# A minibinder for the thioesterase domain of acyl-coenzyme A thioesterase 13

The target is the thioesterase domain (HotDog domain superfamily) of acyl-coenzyme A thioesterase 13 from Asteroideae.

Target sequence: MTTTVVSKELLPETAANVTRFITHCGGGPEVSEKYEGEGFSSDLIRSVLKVQHIHRGRVTCILTVKPYVCNAYNTFHGGAVGSIAEMVAIACARTVVKTDKELFLGELSISYLAAAVSQAEVIVDASIVRSGRNLTVVAIEFKLKDSERLNYLCRATFYNMPVASL

Starting binder: GYHVRIRFIPRSDRPPGPPRFLPSRAYLEALDRARTPEEKEAAWQDHLDARDAERGVTPIVTVTELN

Backbone model:
């Protein structure tokens, strides 16, 4: 079992919410209802992505490049890079952005520098570049665990949208 | 390498809810049935299209070669 390291300055509820979000592939209760009853989707995600560290403004995960996230050439699918980057970026943003704001992904950029092969272990390291009232920018790096080679470099820009209230 | 920039345009006046990333059952079943590289890529593209439709966004994609 991978041990998750949480910095002591984070509220326990925040750390639990980040872990739960990653475990359910970024879905809340509404999304997870569709897949929680199936079991195998949750098990597949748990076998691919595990939370490593949770700090204020930084989240790292360990990714194992399993076949279902690979392209036809058995390398990490370019679209899956974007999906995982978005998910870990949201988790990172939630360590600093309160839940009274919604995070709308307005832009995602990805530099594909080198392809990760099937079964590679990859550190997905997301950190806050800037977080303000209306905007949160997260940098996400995908580095091979063993060599520290940077394979993908991502930037996610979220607009912090007010949650509608009564 | 390549650099990809994706801008997400909401389809309505109200922004969509939080983004979602889940491998759909349809995608996993299509992947199990796929026998050619073309069929695997089609399964992935259908998955992305479904995800974007659920979010209510239109992606605008720009691709640039890195030198």
């Amino acid at each position: 079992m991978t041990t998750t390291v949480v910095s002591k300055e984070l509220l326990p509820e925040t750390a639990a919410n980040v872990t739960r979000f990653i475990t359910h592939c970024g879905g809340g209760p509404e999304v997870s209802e569709k897949y929680e009853g199936e079991g195998f989707s949750s098990d597949l995600i748990r076998s691919v992505l595990k939370v490593q560290h949770i700090h204020r403004g930084r989240v790292t995960c360990i990714l194992t490049v399993k076949p279902y996230v690979c392209n036809a050439y058995n390398t990490f699918h370019g679209g899956a890079v974007g999906s995982i980057a978005e998910m870990v970026a949201i988790a990172c943003a939630r360590t600093v952005v309160k839940t009274d704001k919604e995070l709308f992904l307005g832009e995602l950029s990805i530099s594909y520098l080198a392809a990760a092969v099937s079964q590679a272990e990859v550190i997905v390291d997301a950190s806050i570049v800037r977080s303000g009232r209306n905007l949160t920018v997260v940098a996400i790096e995908f580095k091979l665990k063993d060599s520290e080679r940077l394979n993908y470099l991502c930037r996610a820009t979220f607009y912090n949208m007010p949650v509608a209230s009564l | 390498g390549y650099h990809v920039r994706i801008r997400f345009i909401p389809r309505s006046d109200r922004p969509p809810g939080p983004p979602r990333f889940l491998p759909s059952r349809a995608y996993l079943e299509a992947l199990d049935r796929a026998r050619t590289p073309e069929e695997k890529e089609a399964a992935w593209q259908d998955h992305l299209d479904a995800r974007d439709a659920e979010r209510g966004v239109t992606p605008i994609v720009t691709v640039t070669e890195l030198n």

All structures and effects on binding described here are computed predictions, not laboratory measurements.

## The binder's loop and first strand

The first candidate, with leucine in place of Pro15 in the binder's loop, is predicted to leave binding about unchanged. Proline has no stable contact with the target, whereas leucine reaches target Met161 and Leu166. This hydrophobic pairing brings no evident advantage, and the starting design remains the incumbent.

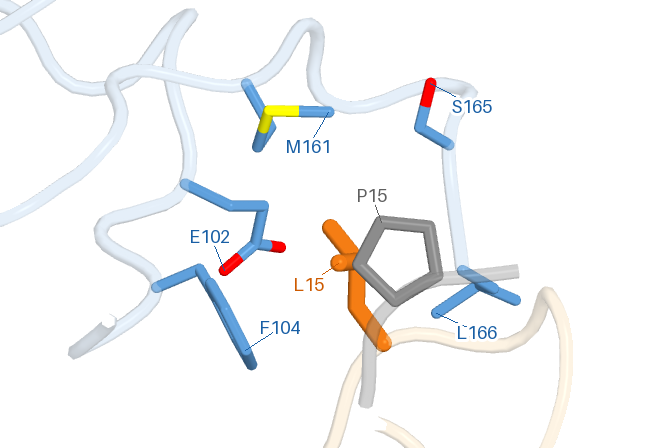
Leucine (orange) in place of Pro15 (gray), with target residues in blue, including Met161 and Leu166. In every panel, a dashed line is a polar contact in that particular model; the description keeps to bonds found in a majority of the models.

Asparagine in place of His3, in the first strand, makes little difference to predicted binding. Both residues hydrogen-bond to target Ser111 and the backbone of Ile110. Asparagine trades histidine's packing against target Ser109 and Ile110 for a hydrogen bond to Ser109, which suggests that either polar side chain suits these serines. His3 stays.

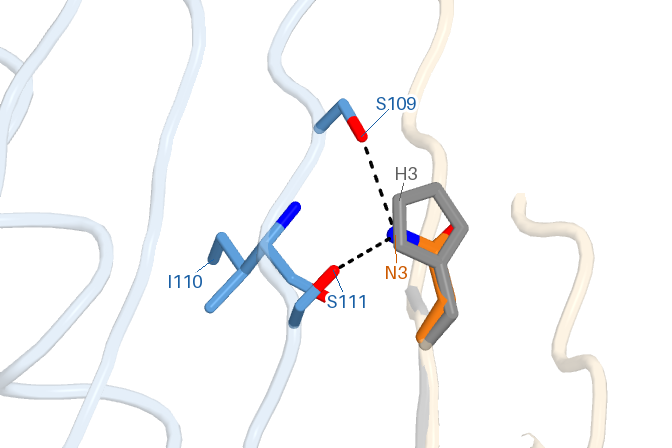
Asparagine in place of His3, beside target Ser109, Ile110 and Ser111.

## The second helix and the loop

With leucine in place of Glu41, in the second helix, predicted binding holds level. A hydrogen bond to target His77 becomes nonpolar packing against the same residue, while binder Pro23, Pro37 and Trp44 lose their packing with target Ile45, Ala72 and His77, respectively. Gains and losses may cancel, and the edit is not kept.

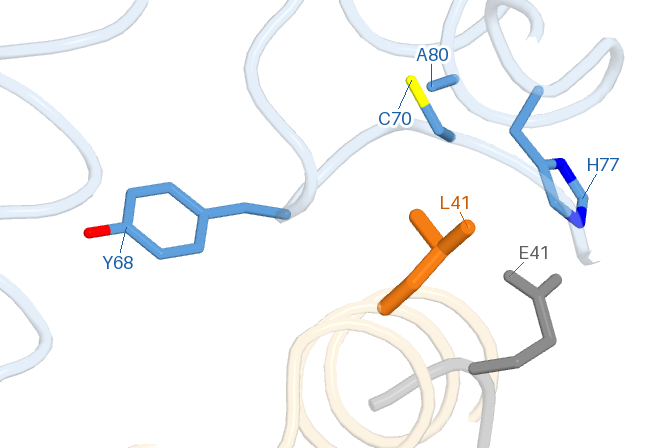
Leucine in place of Glu41, with the old binder overlaid on the new pose, near target Tyr68, Cys70, His77 and Ala80.

Leucine in place of Arg51, further along that helix, is predicted neither to improve nor to impair binding. Arginine's hydrogen bond to target Ser83 disappears and leucine finds no lasting partner, so the bond seems dispensable in this pose. The incumbent retains arginine.

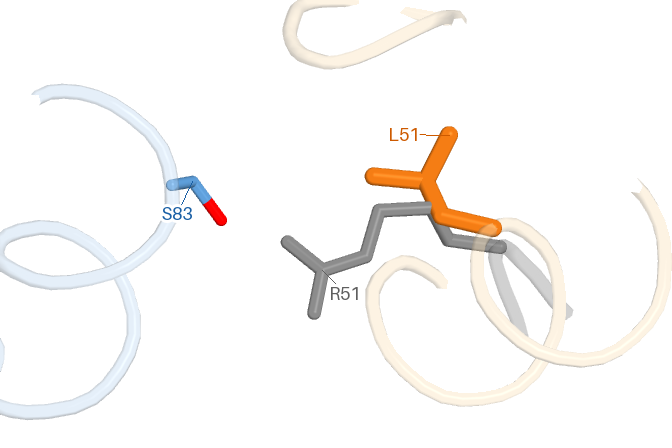
Leucine in place of Arg51, near target Ser83.

The next candidate has alanine in place of Gly17 and is predicted to bind much as the incumbent does. Neither loop residue engages the target consistently. Binder Leu22 loses contact with target Cys25 at no apparent cost, and the edit is set aside.

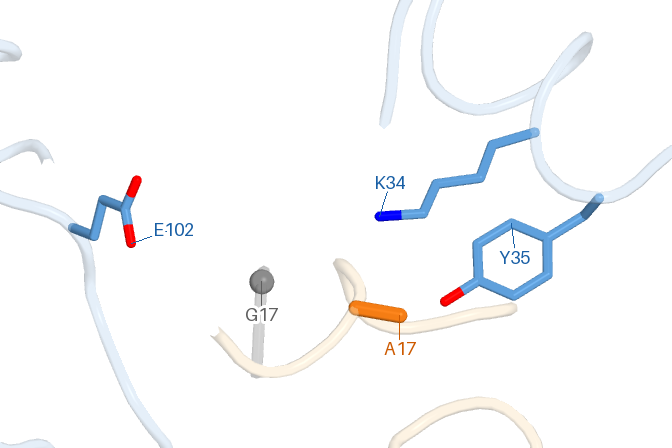
Alanine in place of Gly17, with target Lys34, Tyr35 and Glu102.

Leucine in place of Arg20, also in the loop, has no appreciable effect on predicted binding. Arginine only grazes target Cys25 and Val31, and leucine only grazes target Gly27. The charge appears to matter little at so marginal a contact, and Arg20 remains.

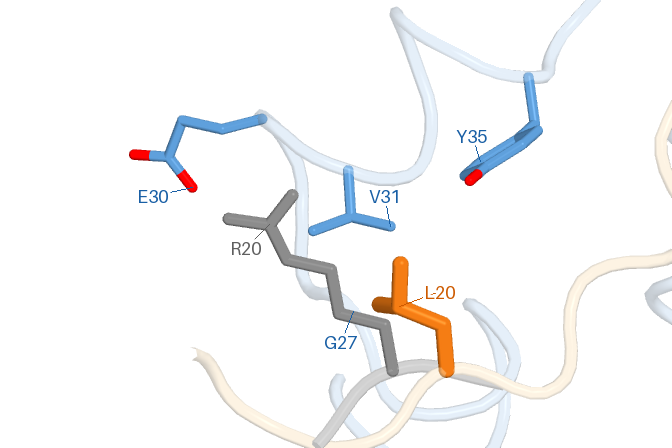
Leucine in place of Arg20, with target Gly27, Glu30, Val31 and Tyr35.

## The first helix and the strands

Arginine in place of Ala30, in the first helix, is predicted to improve binding. Neither residue holds a contact with the target, so the differences lie elsewhere. Binder Phe21 gains packing against the target's own Phe21, Glu86 and Ile90, while binder His3 loses its bond to the target Ile110 backbone and binder Trp44 leaves target Gly79. Better seating of the aromatic ring may account for the gain, although the contacts do not show how arginine would cause it. This candidate becomes the incumbent.

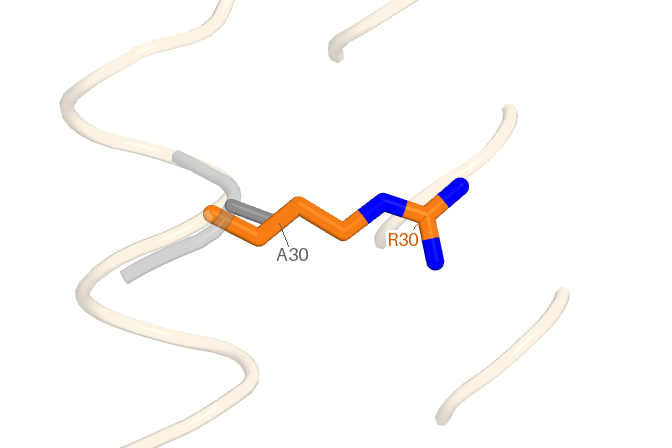
Arginine in place of Ala30, with no target residue near enough to draw.

Tryptophan in place of Phe8, in the first strand, leaves predicted binding about where it is. The backbone hydrogen bond to target Gly106 survives, as does packing with Leu105 and Glu107, and the larger ring rests against Leu108 instead of Gly106. The site seems to accept extra bulk without rewarding it, and Phe8 is retained.

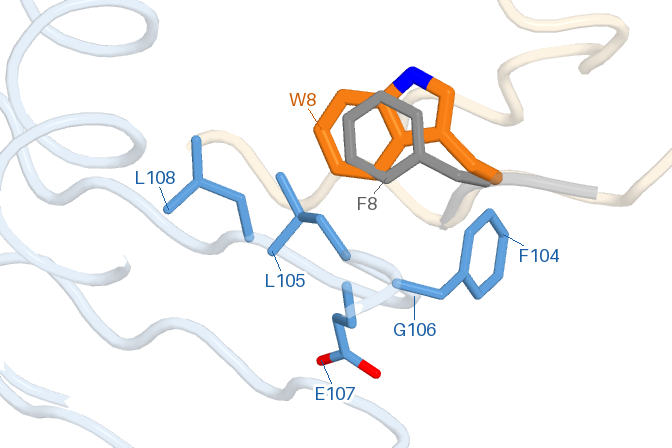
Tryptophan in place of Phe8, along target residues Phe104 to Leu108.

Phenylalanine in place of Val57, in the second strand, is predicted to impair binding. Both side chains lie against target Phe104, but with phenylalanine present, binder Pro10 no longer does. The larger group plausibly crowds a surface that valine shares with the proline. The edit is dropped.

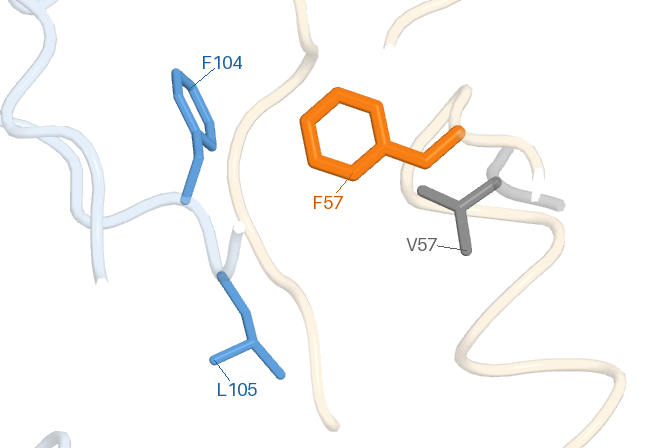
Phenylalanine in place of Val57, beside target Phe104 and Leu105.

## The loop and the periphery of the interface

One candidate combines tyrosine in place of the binder's Phe21 with serine in place of Pro37, and its predicted binding is about equal to the incumbent's. In the loop, tyrosine keeps the contacts with target Phe21 and Ile90 but gives up Gly26, Glu86 and Met87. In the second helix, serine touches target Ala72 as proline does. Elsewhere, binder His3 recovers its bond to target Ile110, binder Glu41 packs against target His77, and binder Lys40 loses a bond to the target Cys70 backbone. These changes may offset one another, and neither edit is carried forward.

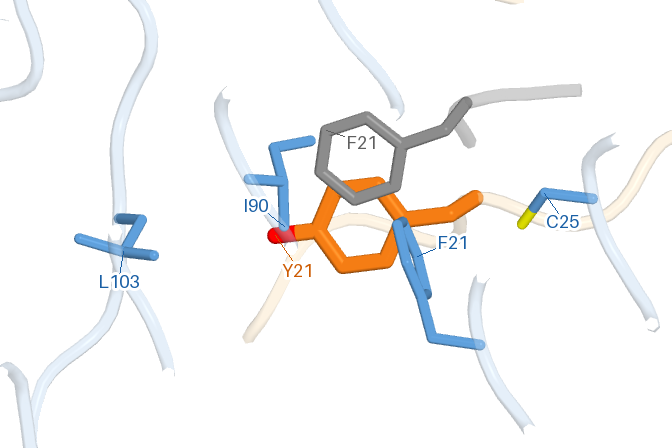
Tyrosine in place of binder Phe21, with the old binder overlaid on the new pose, among target Phe21, Cys25, Ile90 and Leu103.

Together, glutamate in place of Ala26 and aspartate in place of Glu65 are predicted to improve binding. These positions, in the first helix and second strand, lack persistent target contacts before and after. Binder Arg14, however, gains a salt bridge to target Glu102 and packing against Phe104, and binder His3 regains its bond to target Ile110, while the bond from binder Lys40 to target Cys70 is lost. The benefit is presumably indirect and cannot be assigned to either edit alone. Both pass into the new incumbent.

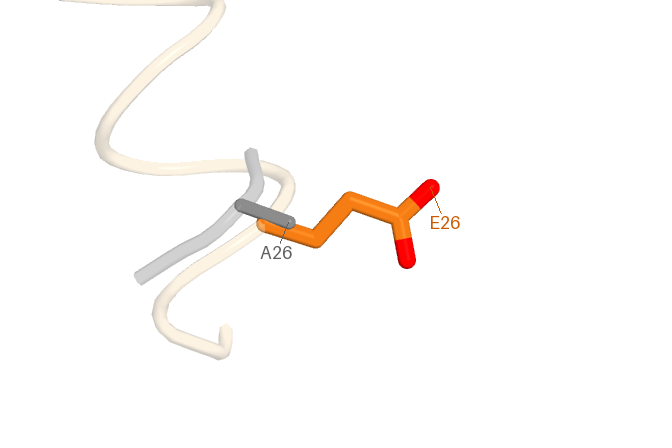
Glutamate in place of Ala26, with no target residue within drawing range.

Glycine in place of Arg20, paired with aspartate in place of Glu29, is predicted to impair binding severely. Arg20 merely brushes target Gly27, and neither glycine nor either acid at position 29 has a stable partner. Elsewhere, binder Phe21 loses target Phe21 and Glu86, and binder Arg14 loses target Phe104, although binder Tyr27 and Leu31 now reach target Tyr68. Since leucine is tolerated at position 20 in the starting design, lost charge alone is an unlikely explanation. Glycine may loosen the loop, or aspartate, a poorer helix former than glutamate, may disturb the first helix. This candidate cannot separate the two, and both edits are discarded.

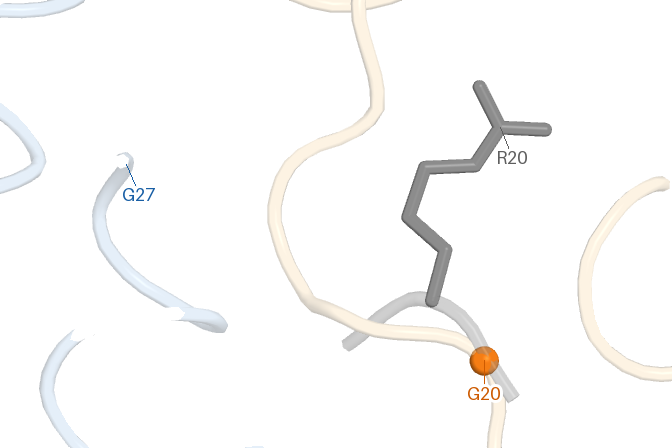
Glycine in place of Arg20, near target Gly27.

## The helical face and the strand pairing

Phenylalanine in place of Tyr27, in the first helix, is predicted to improve binding greatly. Tyrosine has no sustained target contact, whereas phenylalanine settles against target Gly79 and the binder shifts its pose. Glycine leaves backbone exposed for a flat ring to cover, and removing the hydroxyl may permit this without burying a polar group.

The loop contacts change as well. Binder Pro15, Pro16 and Arg20 gain packing with target Glu102, Phe104 and Tyr35, respectively, while binder Arg14 releases target Glu102 and Phe104, and binder Phe8 leaves target Glu107. The gain may therefore reflect the whole rearrangement. This candidate takes over as the incumbent.

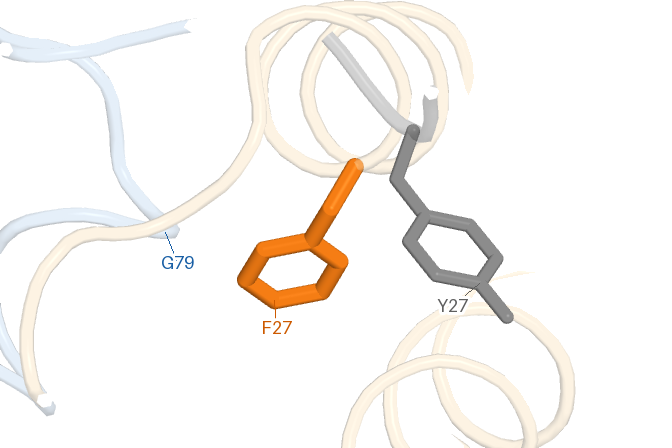
Phenylalanine in place of Tyr27, with the old binder overlaid on the new pose, beside target Gly79.

Arginine in place of Asp32, in the same helix, is predicted to impair binding sharply. Aspartate hydrogen-bonds to target Asn71 and His77 and lies against Asn71, but arginine maintains no contact. The pose moves, with binder Pro15 losing target Glu102 and binder Phe21 losing target Phe21 and Ser83. New contacts, such as binder Arg25 with target Glu38, do not compensate. The site probably needs a short hydrogen-bond acceptor, a role that a long, positively charged donor cannot fill. Asp32 stays.

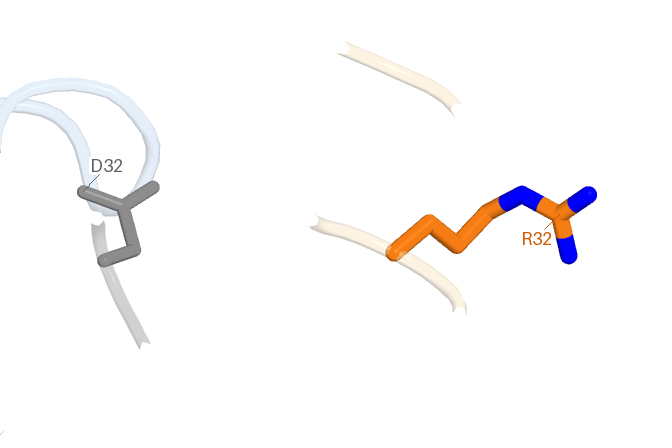
Arginine in place of Asp32, with the old binder overlaid on the new pose and no target residue close enough to show.

With valine in place of Ile6, in the first strand, predicted binding is essentially the same. Each makes a backbone-to-backbone hydrogen bond with target Leu108. Both are β-branched residues suited to a strand, which probably makes them interchangeable here. The incumbent is unchanged.

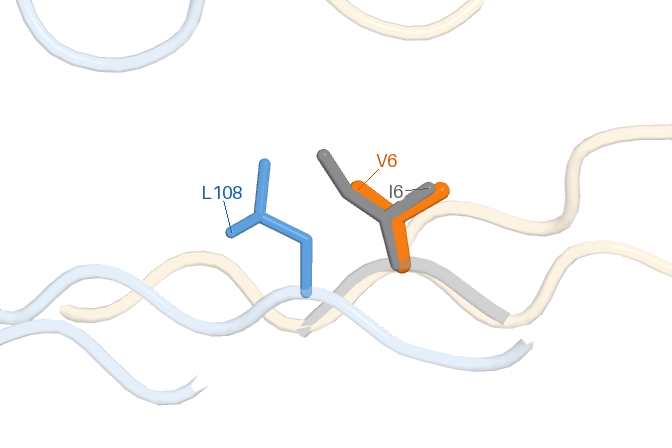
Valine in place of Ile6, opposite target Leu108.

Lysine in place of Arg51, in the second helix, is predicted to impair binding by a wide margin. In the incumbent, arginine forms a salt bridge with target Glu86, whereas lysine, despite its like charge, holds no contact. Binder Phe21 leaves target Phe21 and gains contacts with Gly82, Ser83 and Glu86, while binder Pro15 and Arg20 lose target Glu102 and Tyr35.

Leucine at this position is neutral in the starting design, but there arginine bonds to target Ser83 instead. Its reach and broad guanidinium group seem to become important once it pairs with Glu86. The edit is rejected.

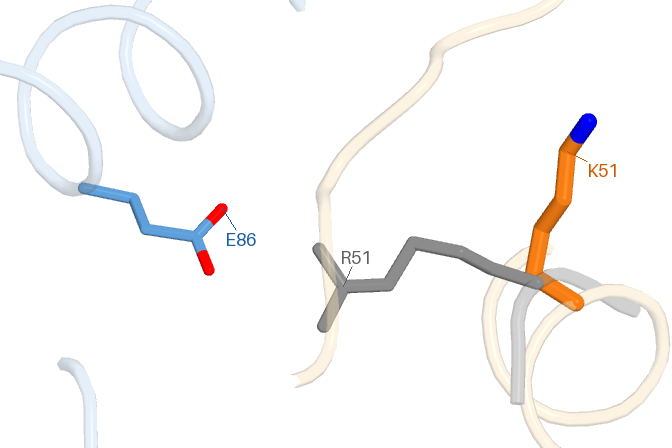
Lysine in place of Arg51, near target Glu86.

## The interface as a whole

The best design carries glutamate in place of Ala26, phenylalanine in place of Tyr27, arginine in place of Ala30 and aspartate in place of Glu65. It is predicted to bind far better than the starting design, and its interface is modelled with confidence.

Final binder: GYHVRIRFIPRSDRPPGPPRFLPSREFLERLDRARTPEEKEAAWQDHLDARDAERGVTPIVTVTDLN

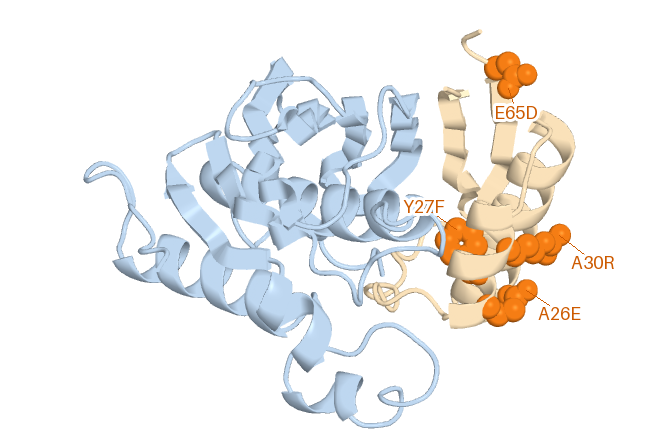
The final complex, with the target in pale blue, the binder in pale orange and the side chains that differ from the start as orange spheres.

The predictions favor a binder that pairs a strand with the target's, through backbone hydrogen bonds from binder Tyr2, Val4, Ile6 and Phe8 to target Tyr112, Ile110, Leu108 and Gly106. Binder Arg5 adds a salt bridge to target Glu107. Conservative edits along this strand are neutral: position 3 accepts histidine or asparagine, position 6 isoleucine or valine, and position 8 phenylalanine or tryptophan.

Beyond the strand, they favor an aromatic ring at binder position 21, against target Phe21 and Ile90, and a nonpolar helical face of Phe27, Leu28 and Leu31 over target Gly78 to Ala80, with phenylalanine strongly preferred to tyrosine at position 27. This pose appears to rely on binder Asp32 bonding to target Asn71 and His77, and on binder Arg51 pairing with target Glu86. Binder Arg30 and the combination of Glu26 and Asp65 are also favored, although they lie outside the contact surface.

The predictions argue against a bulky ring at binder position 57, arginine at 32, lysine at 51, and glycine at 20 combined with aspartate at 29. Each of the largest predicted losses also separates binder Phe21 from target Phe21, which suggests that this aromatic contact is worth preserving wherever an edit is made.